The target is a DNA 3'-5' helicase from Boletales, an enzyme of the family that uses ATP to unwind DNA; the chain shown may be only one domain of it.

Target sequence: MSSRQNVIPSIDEISATVYSTFRFQPCPWQIRSARAQLEAKDVITISPTGSGKTLCFWIPLLFHNRVMILITPLNILGDKNVDELKDINIPAICLKAKSATDKAFKDIAAAKYRVIIVSPERVLSDKRFDILWAN

The binder is a nanobody of 120 residues, and it is the first baseline.

Starting binder sequence: QVQLQESGGGLVQPGGSLRLSCAASGSIYSILMMGWYRQDPGKGRELVALIFINGRINYAGSVKGRFTISRDNAKNTVYLEMSSLKPEDTAVYYCNALAALSPFIYGLFWGQGTQVTVSS

Folding the sequences together gives this model.
Amino acid sequence: MSSRQNVIPSIDEISATVYSTFRFQPCPWQIRSARAQLEAKDVITISPTGSGKTLCFWIPLLFHNRVMILITPLNILGDKNVDELKDINIPAICLKAKSATDKAFKDIAAAKYRVIIVSPERVLSDKRFDILWAN
Amino acid sequence: QVQLQESGGGLVQPGGSLRLSCAASGSIYSILMMGWYRQDPGKGRELVALIFINGRINYAGSVKGRFTISRDNAKNTVYLEMSSLKPEDTAVYYCNALAALSPFIYGLFWGQGTQVTVSS
Repeated sequence: MSSRQNVIPSIDEISATVYSTFRFQPCPWQIRSARAQLEAKDVITISPTGSGKTLCFWIPLLFHNRVMILITPLNILGDKNVDELKDINIPAICLKAKSATDKAFKDIAAAKYRVIIVSPERVLSDKRFDILWAN
Repeated sequence: QVQLQESGGGLVQPGGSLRLSCAASGSIYSILMMGWYRQDPGKGRELVALIFINGRINYAGSVKGRFTISRDNAKNTVYLEMSSLKPEDTAVYYCNALAALSPFIYGLFWGQGTQVTVSS
């Protein structure tokens, strides 16, 4: 068994894994973006714009088990993105006013989600997020 | 990208004071949050203080009243004024920043750490 922590997948490995998971071939720029994200040591928070760019955010999730935190205006977030991730067995939560409960933060602390989607306004105002920045 | 450079650590006697600085440089659109964490050998990182672009500040209970965090937005620099230092404040202090690289892209960046030692 190989160590997941030390291996950046090749272009061919990314293409094959994307095809087996999503049944299409990624474009070269999508592969390059995903490799750059996998090479970074720090948590990368990327605000998605436009529907065609979300694959770049999802590809790294196929190759590591780290938590991804997406900070984005909620008017461009949709439950569709959470549902898409759940369809490929990647648990995700979008933290809105109604869903940003103490239970949700307990579940986050228990590592129940791979992807956490939140607005900048929530990050600025809700102290429960402050523990997320330690890693 | 974004680089964080800490300075101001050192050796100080109990009851003494230190001022830590952390300057962010690189291609920065804005900085949502800057803060300080510390780490004892063999333990996880502990929050010390955070300061947000809207002025909100969060101190760990163990340092509240003794430490003061501030930021200079023009210099993209955060400061930690530490007073009434105790031996249990001994640690490597790490600066971090949640920085926007564009209106839509954020990253979390860390400094390399600066040692603070409180000992007689």

The site on the target combines helical residues Val123, Leu124, Lys127 and Asp130, the strand residue Ile71, and loop residues including Val43, Trp133 and Ala134. It is largely greasy, with a charged patch at Lys127 and Asp130. In the starting model, the binder's CDR1 and CDR2 lie mostly against the helical part, where binder Arg56 forms a salt bridge with target Asp130. CDR3 runs along target residues 43 to 47 and reaches Ile71 and Trp133. All structures and all gains, losses and ties below are computed estimates, not measurements.

Problem: A mutant carries two replacements, Met33→Phe in CDR1 and Leu108→Tyr in CDR3. How does it compare with the baseline?

Solution: Computed binding stays about level, and the baseline stands. Met33 rests on target Trp133; Phe33 keeps that contact and adds Val123. Leu108 also touches Trp133, and its backbone bonds to the backbone of Val43. Tyr108 gives up both and leans on Asp42 and Ile44 instead. The gains and losses plausibly offset each other.

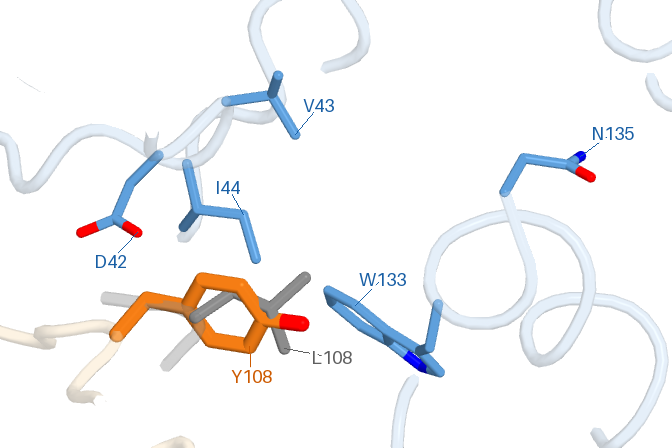
Close-up of Leu108→Tyr, with the old side chain gray, the new one orange and target residues blue, among them Asp42, Ile44 and Trp133. Dashes in these pictures mark polar contacts in a single prediction; the description keeps to bonds found in a majority of the models.

Problem: Two CDR3 replacements come together, Tyr106→Leu and Phe109→Tyr. What happens to the prediction?

Solution: This is a poorer predicted binder, so the baseline is kept. In the baseline, Tyr106 lies on target Thr45 and Ile71 and shares a backbone-to-backbone hydrogen bond with Thr45, while Phe109 only grazes Asp42. The mutant's pose is too uncertain to read new contacts. Leucine lacks tyrosine's aromatic ring and hydroxyl, which may matter here, but the pair is not separated.

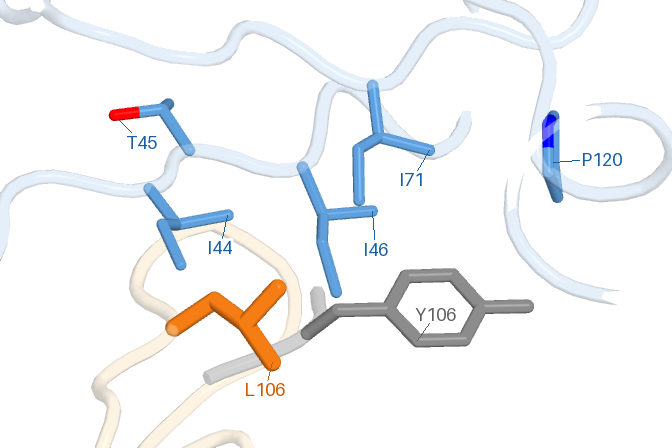
Close-up of Tyr106→Leu, with target residues including Thr45 and Ile71.

Problem: Now Asn54→Asp in CDR2 is paired with Tyr106→Phe in CDR3. Does either small change in chemistry register?

Solution: Computed binding goes down sharply, and the baseline is unchanged. Asn54 sits against target Leu124, and Tyr106 holds its place by Thr45 and Ile71. No trustworthy pose emerges for the mutant. One possible reason is that aspartate brings a negative charge next to a nonpolar leucine; the loss of tyrosine's hydroxyl could contribute too.

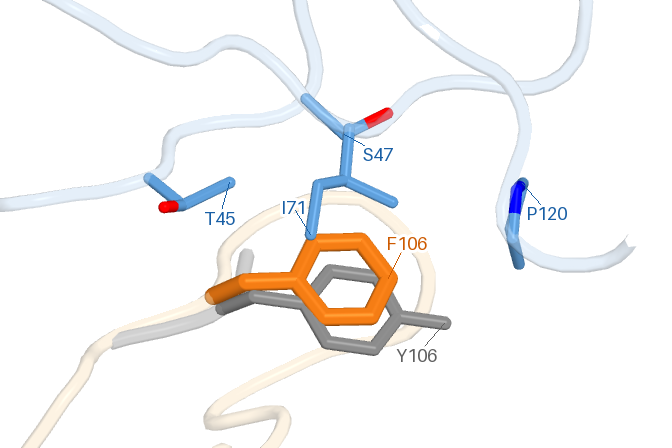
Close-up of Tyr106→Phe, laid onto the earlier design's pose, with target residues including Thr45 and Ile71.

Problem: In CDR2, Asn54→Thr and Arg56→Lys are made together. Is a lysine an adequate stand-in for the arginine?

Solution: The predicted effect is strongly negative, and the baseline remains. Arg56 does much in the baseline: its side chain bonds to the backbone of target Val123 and Leu124, lies along Lys127 and forms the salt bridge with Asp130. The mutant cannot be placed reliably. Lysine keeps the positive charge but offers fewer hydrogen-bonding groups, a likely handicap, though Asn54→Thr may share the blame.

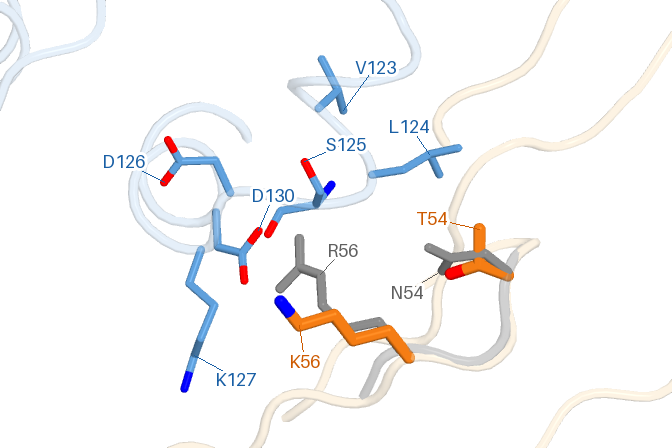
Close-up of Arg56→Lys and Asn54→Thr, laid onto the earlier design's pose, with target residues including Val123, Leu124, Lys127 and Asp130.

Problem: A single CDR2 replacement, Phe52→Tyr, adds one hydroxyl group to a ring. What does it change?

Solution: Computed binding goes up, and this mutant becomes the baseline. Phe52 packs against target Leu124 and Asp130. Tyr52 stays on Leu124 and now hydrogen-bonds with Asp130 and Trp133. Two contacts elsewhere disappear, Ile53 with Leu124 and Leu98 with Ile71. The added polar group probably suits a spot where a greasy residue and an acid lie side by side.

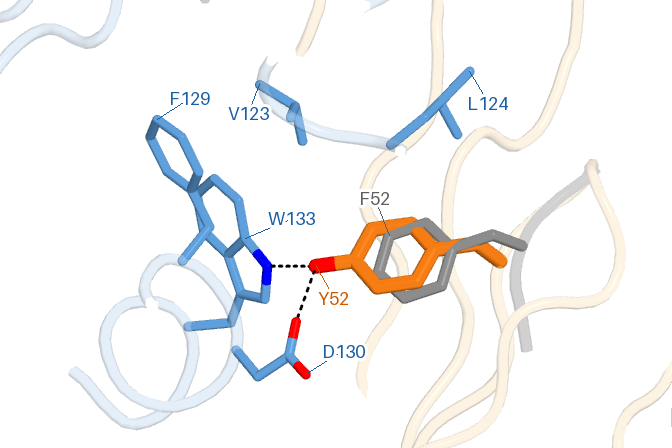
Close-up of Phe52→Tyr, with target residues including Leu124, Asp130 and Trp133.

Problem: CDR3 receives Phe104→Gly and Gly107→Ile. One side chain vanishes and another appears; what is the net result?

Solution: The net result is no clear change, and the baseline stays. Phe104 rests on target Thr49; Gly104 instead makes a backbone-to-backbone hydrogen bond with Ile71. Gly107 lightly meets Val43 and Ile44, whereas Ile107 finds no lasting partner. Arg56 also regains contact with Lys127. A greasy side chain at 107 evidently does not guarantee a contact.

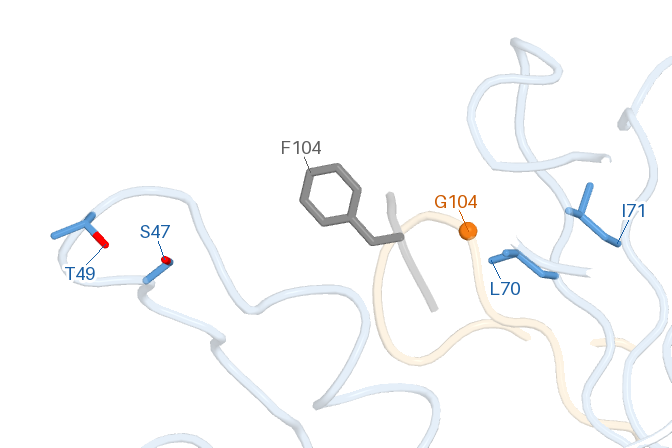
Close-up of Phe104→Gly, with target residues including Thr49 and Ile71.

Problem: Leu98→Phe enlarges one CDR3 side chain while Ile105→Gly removes another. Where does this leave the binder?

Solution: It leaves a much poorer predicted binder, and the baseline is retained. Leu98 packs on target Trp133, and Ile105 makes slight contact with Ile44 and Ile46. The model gives no dependable pose for the mutant. Phenylalanine may be too large at 98, or the missing side chain at 105 may hurt; the pair cannot say which.

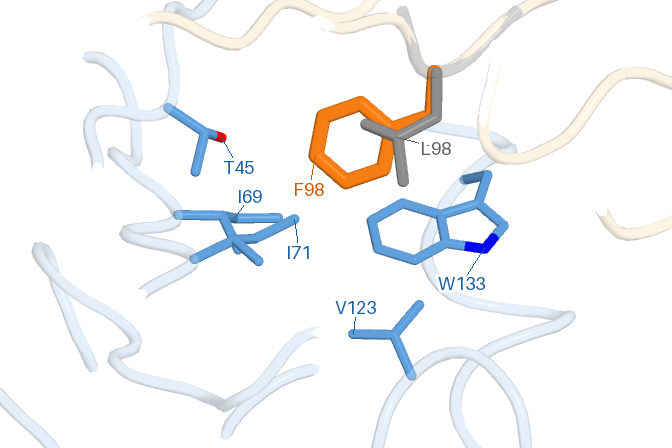
Close-up of Leu98→Phe, laid onto the earlier design's pose, with target residues including Ile71 and Trp133.

Problem: Two CDR3 aromatics give way to more polar residues, Phe104→Ser and Tyr106→His. What follows?

Solution: Computed binding drops heavily, so the baseline holds. Phe104 touches target Thr49 and Tyr106 touches Ile71; the mutant's own contacts cannot be read with confidence. Phe104→Gly is tolerated in an earlier pair, which makes position 106 the likelier weak point. Histidine is more polar than suits Ile71, perhaps, but this mutant does not isolate it.

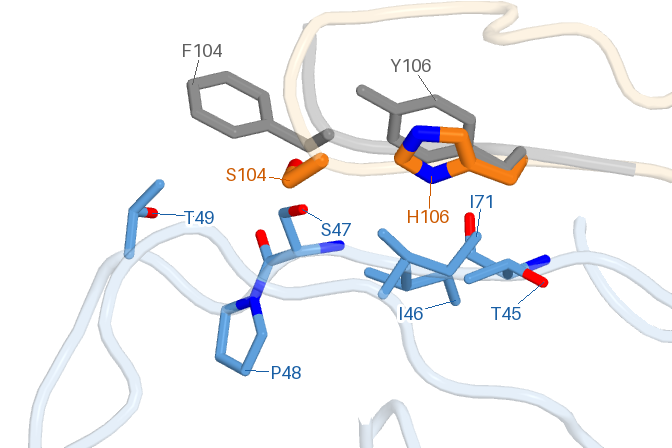
Close-up of Tyr106→His and Phe104→Ser, laid onto the earlier design's pose, with target residues including Thr49 and Ile71.

Problem: Tyr29→Phe in CDR1 strips away a hydroxyl. Does the target notice?

Solution: Apparently not: the predicted effect is neutral, and the baseline continues. Neither Tyr29 nor Phe29 has a stable contact with the target, so there is little for the replacement to alter.

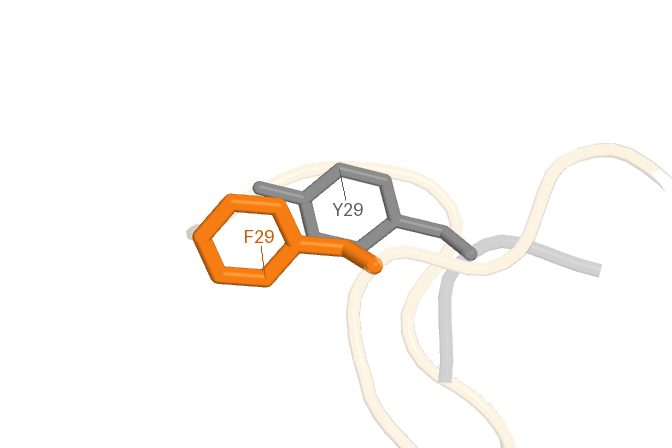
Close-up of Tyr29→Phe, with no target residue near enough to be drawn.

Problem: Pro103→Leu and Phe104→Met remodel neighboring CDR3 positions. Do they improve the fit?

Solution: Computed binding neither rises nor falls appreciably, and the baseline is kept. Pro103 has no steady partner, and Leu103 merely skims target Ile71. Met104 trades Thr49 for Phe57 and Thr72 and gains a backbone-to-backbone hydrogen bond with Ile71. These look like extra contacts, yet they bring no predicted gain, and the model does not show why.

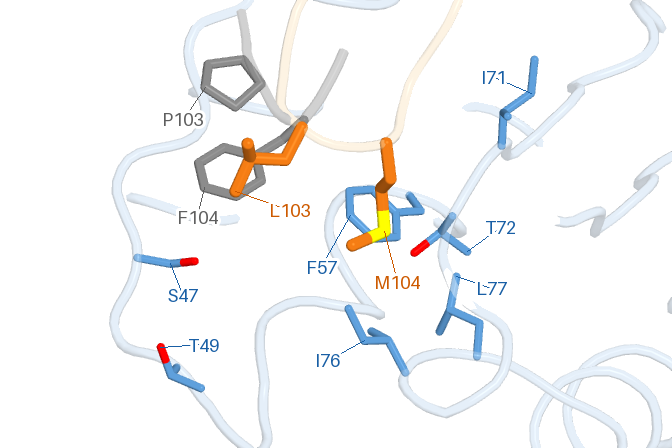
Close-up of Phe104→Met and Pro103→Leu, with target residues including Phe57, Ile71 and Thr72.

Problem: Asn58→Tyr in CDR2 and Gly107→Tyr in CDR3 each introduce a tyrosine. What do they do together?

Solution: Together they make a better predicted binder, which becomes the baseline. Asn58 hydrogen-bonds with target Asp130 and packs on it and Lys127; Tyr58 only brushes Asp130. Gly107 has almost no contact, but Tyr107 spreads over His64, Arg66, Val67 and Met68. Elsewhere, Ser27 bonds to the backbone of Ala40, while Arg56 loses its bond to the backbone of Val123. The large new aromatic contact at 107 is the likelier source of the gain, though the pair leaves that open.

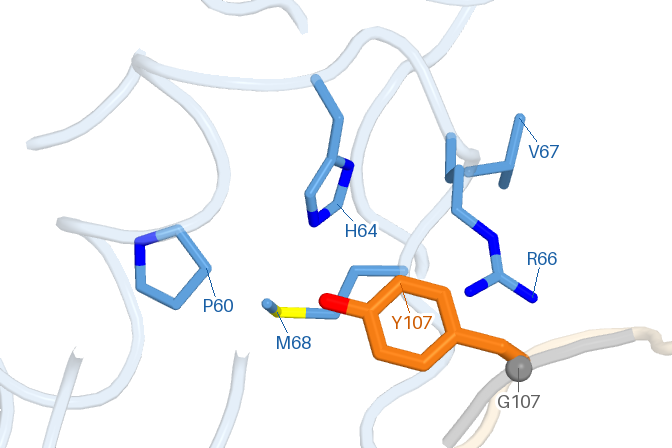
Close-up of Gly107→Tyr, with the old binder laid onto the new pose and target residues including His64, Arg66, Val67 and Met68.

Problem: Leu50→Ile in CDR2 joins Tyr107→Ile in CDR3. Can isoleucine serve at both places?

Solution: The mutant is a poorer predicted binder, and the baseline stands. Leu50 touches target Asp130 and Trp133; Ile50 keeps only Asp130. Ile107 holds none of the four residues that Tyr107 covers. Contacts of Ser27 and Leu101 with Ala40 go as well. The smaller, nonaromatic side chain at 107 probably cannot cover the same surface, but Leu50→Ile may add to the loss.

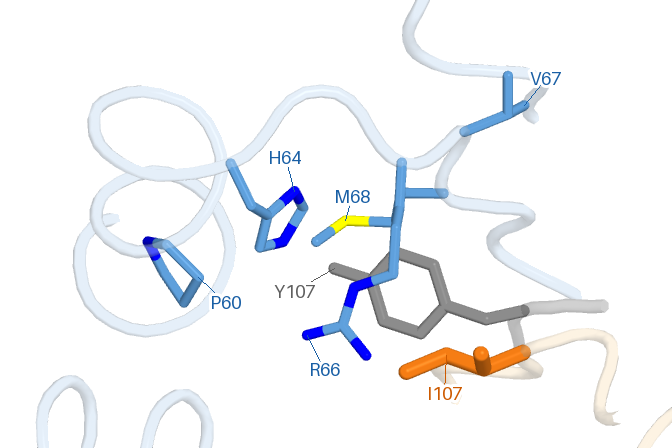
Close-up of Tyr107→Ile, with target residues including His64, Arg66, Val67 and Met68.

Problem: Tyr58→Asn restores an earlier CDR2 residue, while Tyr107→Ala cuts back the CDR3 side chain. Which way does the balance tip?

Solution: Computed binding goes down, and the baseline is unchanged. Asn58 recovers its hydrogen bond with target Asp130, and Arg56 recovers contacts with Val123 and Lys127. Ala107, however, has no steady contact where Tyr107 covers His64 through Met68. The recovered polar contacts seem not to compensate for the lost bulk.

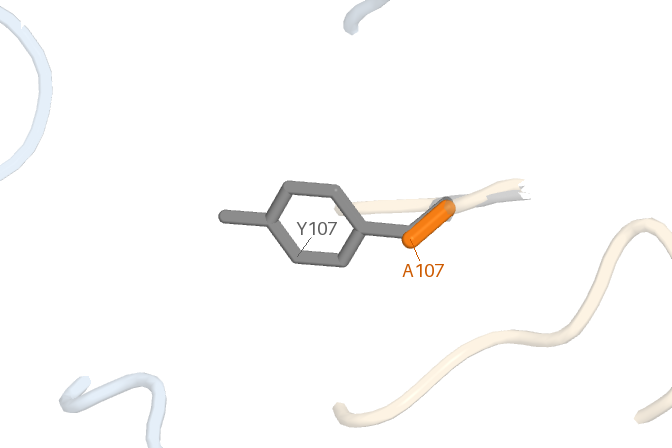
Close-up of Tyr107→Ala, with the old binder laid onto the new pose and no target residue near enough to be drawn.

Problem: CDR3 takes Ile105→Val and Tyr107→Asn. One replacement trims, the other swaps a ring for a small polar group; how does the mutant fare?

Solution: The predicted effect is negative, so the baseline remains. Val105 keeps target Phe57 and Leu70 but releases Met68. Asn107 reaches none of Tyr107's partners. Asparagine is polar but small, which suggests that polarity alone is not enough at 107; the trimmed residue at 105 may also contribute.

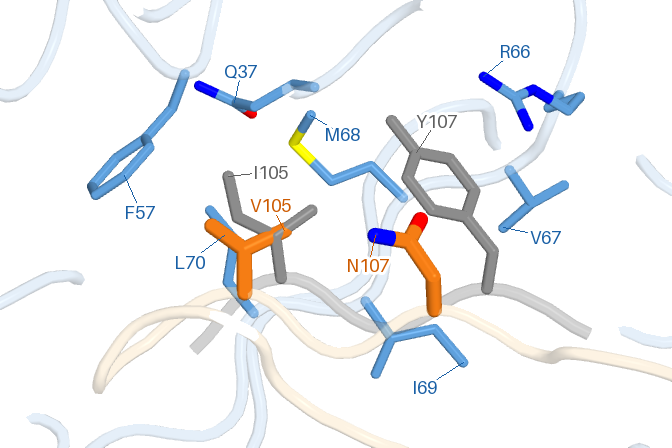
Close-up of Ile105→Val and Tyr107→Asn, with target residues including Phe57, Arg66, Val67 and Met68.

Problem: Pro103→Gly changes a CDR3 residue that faces little of the target. Is it harmless?

Solution: No, computed binding declines, and the baseline is kept. Pro103 only just meets target Val43, and Gly103 meets nothing, too small a difference to explain the result. Losses appear further away: Ser27 from Ala40, Leu32 from Ile71 and Tyr106 from Ile69. Why they follow from this replacement is not evident.

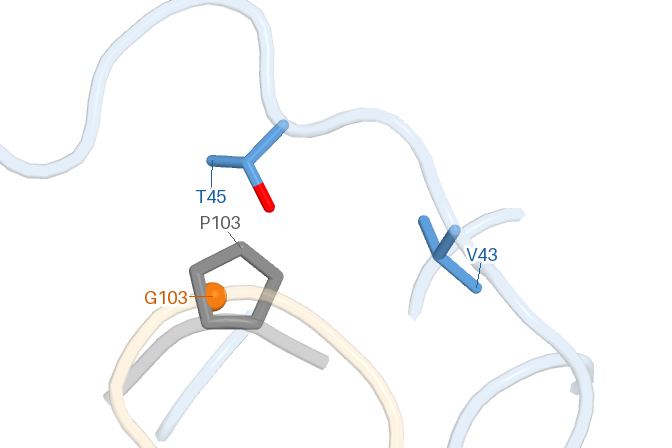
Close-up of Pro103→Gly, with target residues Val43 and Thr45.

Problem: In CDR1, Tyr29→Phe returns, now with Leu32→Gln. What does the pair achieve?

Solution: It is a better predicted binder and becomes the baseline. Leu32 packs on target Ile71 and Leu124; Gln32 keeps only Ile71. Phe29 skims Asp42, and Gln1 now packs on Ala40. Since Tyr29→Phe alone is neutral on an earlier baseline, Leu32→Gln is the likelier contributor, but the contacts do not account clearly for the gain.

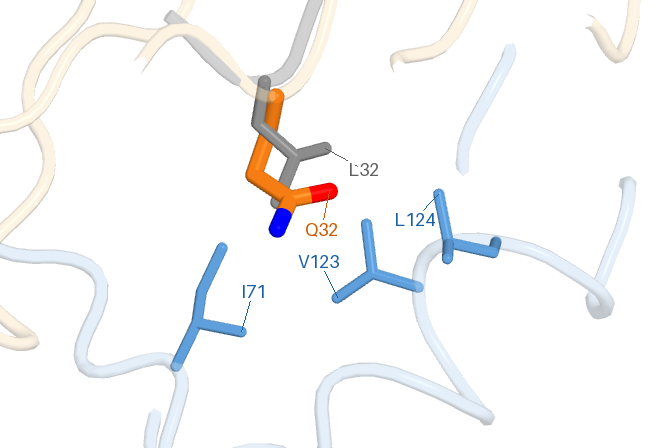
Close-up of Leu32→Gln, with target residues Ile71, Val123 and Leu124.

Problem: Leu101→Val shortens a greasy CDR3 side chain. Is the difference felt?

Solution: Hardly: computed binding is about the same, and the baseline stays. Leu101 packs on target Ala40, while Val101 makes only light contact with Gln37, Ala40 and Lys41. Phe29 picks up Val43, which may help offset the weaker contact.

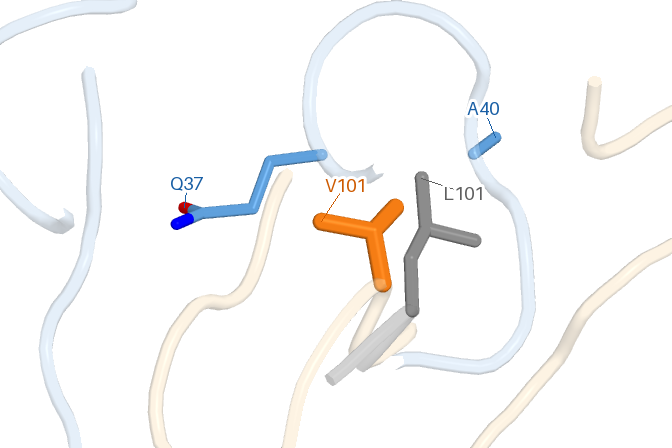
Close-up of Leu101→Val, with target residues Gln37 and Ala40.

Problem: Tyr106→Leu is made again in CDR3, this time alone. What does it show about the tyrosine?

Solution: Computed binding goes down steeply, and the baseline is retained. Leu106 still packs on target Ile69 and Ile71 and keeps the backbone-to-backbone hydrogen bond with Ile69. What disappears lies elsewhere: Gln1 from Ala40, Gln32 from Ile71 and Phe104 from Thr72. The missing ring and hydroxyl are a plausible cause, although the contacts at 106 itself do not reveal it.

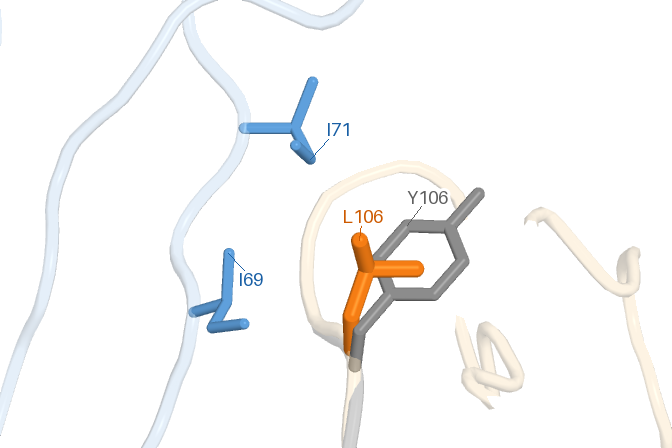
Close-up of Tyr106→Leu, with target residues Ile69 and Ile71.

The best design overall is therefore the baseline that carries Tyr29→Phe, Leu32→Gln, Phe52→Tyr, Asn58→Tyr and Gly107→Tyr. Its predicted binding is far better than the starting binder's, and its modelled interface is confident.

Final binder sequence: QVQLQESGGGLVQPGGSLRLSCAASGSIFSIQMMGWYRQDPGKGRELVALIYINGRIYYAGSVKGRFTISRDNAKNTVYLEMSSLKPEDTAVYYCNALAALSPFIYYLFWGQGTQVTVSS

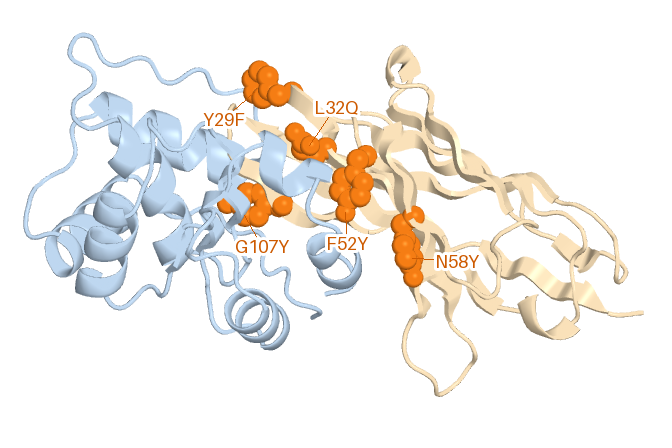
The whole final complex, with the target pale blue, the binder pale orange and the side chains that differ from the start shown as orange spheres.

What the predictions favor for this target is a binder that pairs aromatic and greasy surface with a few well-placed polar groups. Tyr52 has the clearest support: alone, it improves on phenylalanine, joining Leu124 contact to hydrogen bonds with Asp130 and Trp133. Tyr106 is the other well-supported position, since leucine alone is much worse there, and pairs containing phenylalanine or histidine also fail. At 107, a large aromatic that reaches His64, Arg66, Val67 and Met68 is favored; isoleucine, alanine and asparagine all lose that contact, though always alongside a second replacement. Arg56 appears valuable for its salt bridge with Asp130 and its bonds to the helix backbone, and lysine looks like a risky substitute. Leu98 against Trp133 and a greasy residue at 105 are sensibly kept, with the same caution about paired evidence. Proline at 103 is better not exchanged for glycine, while positions 29, 101 and 104 tolerate some changes. A negative charge at 54, beside Leu124, is best avoided until it is tested alone.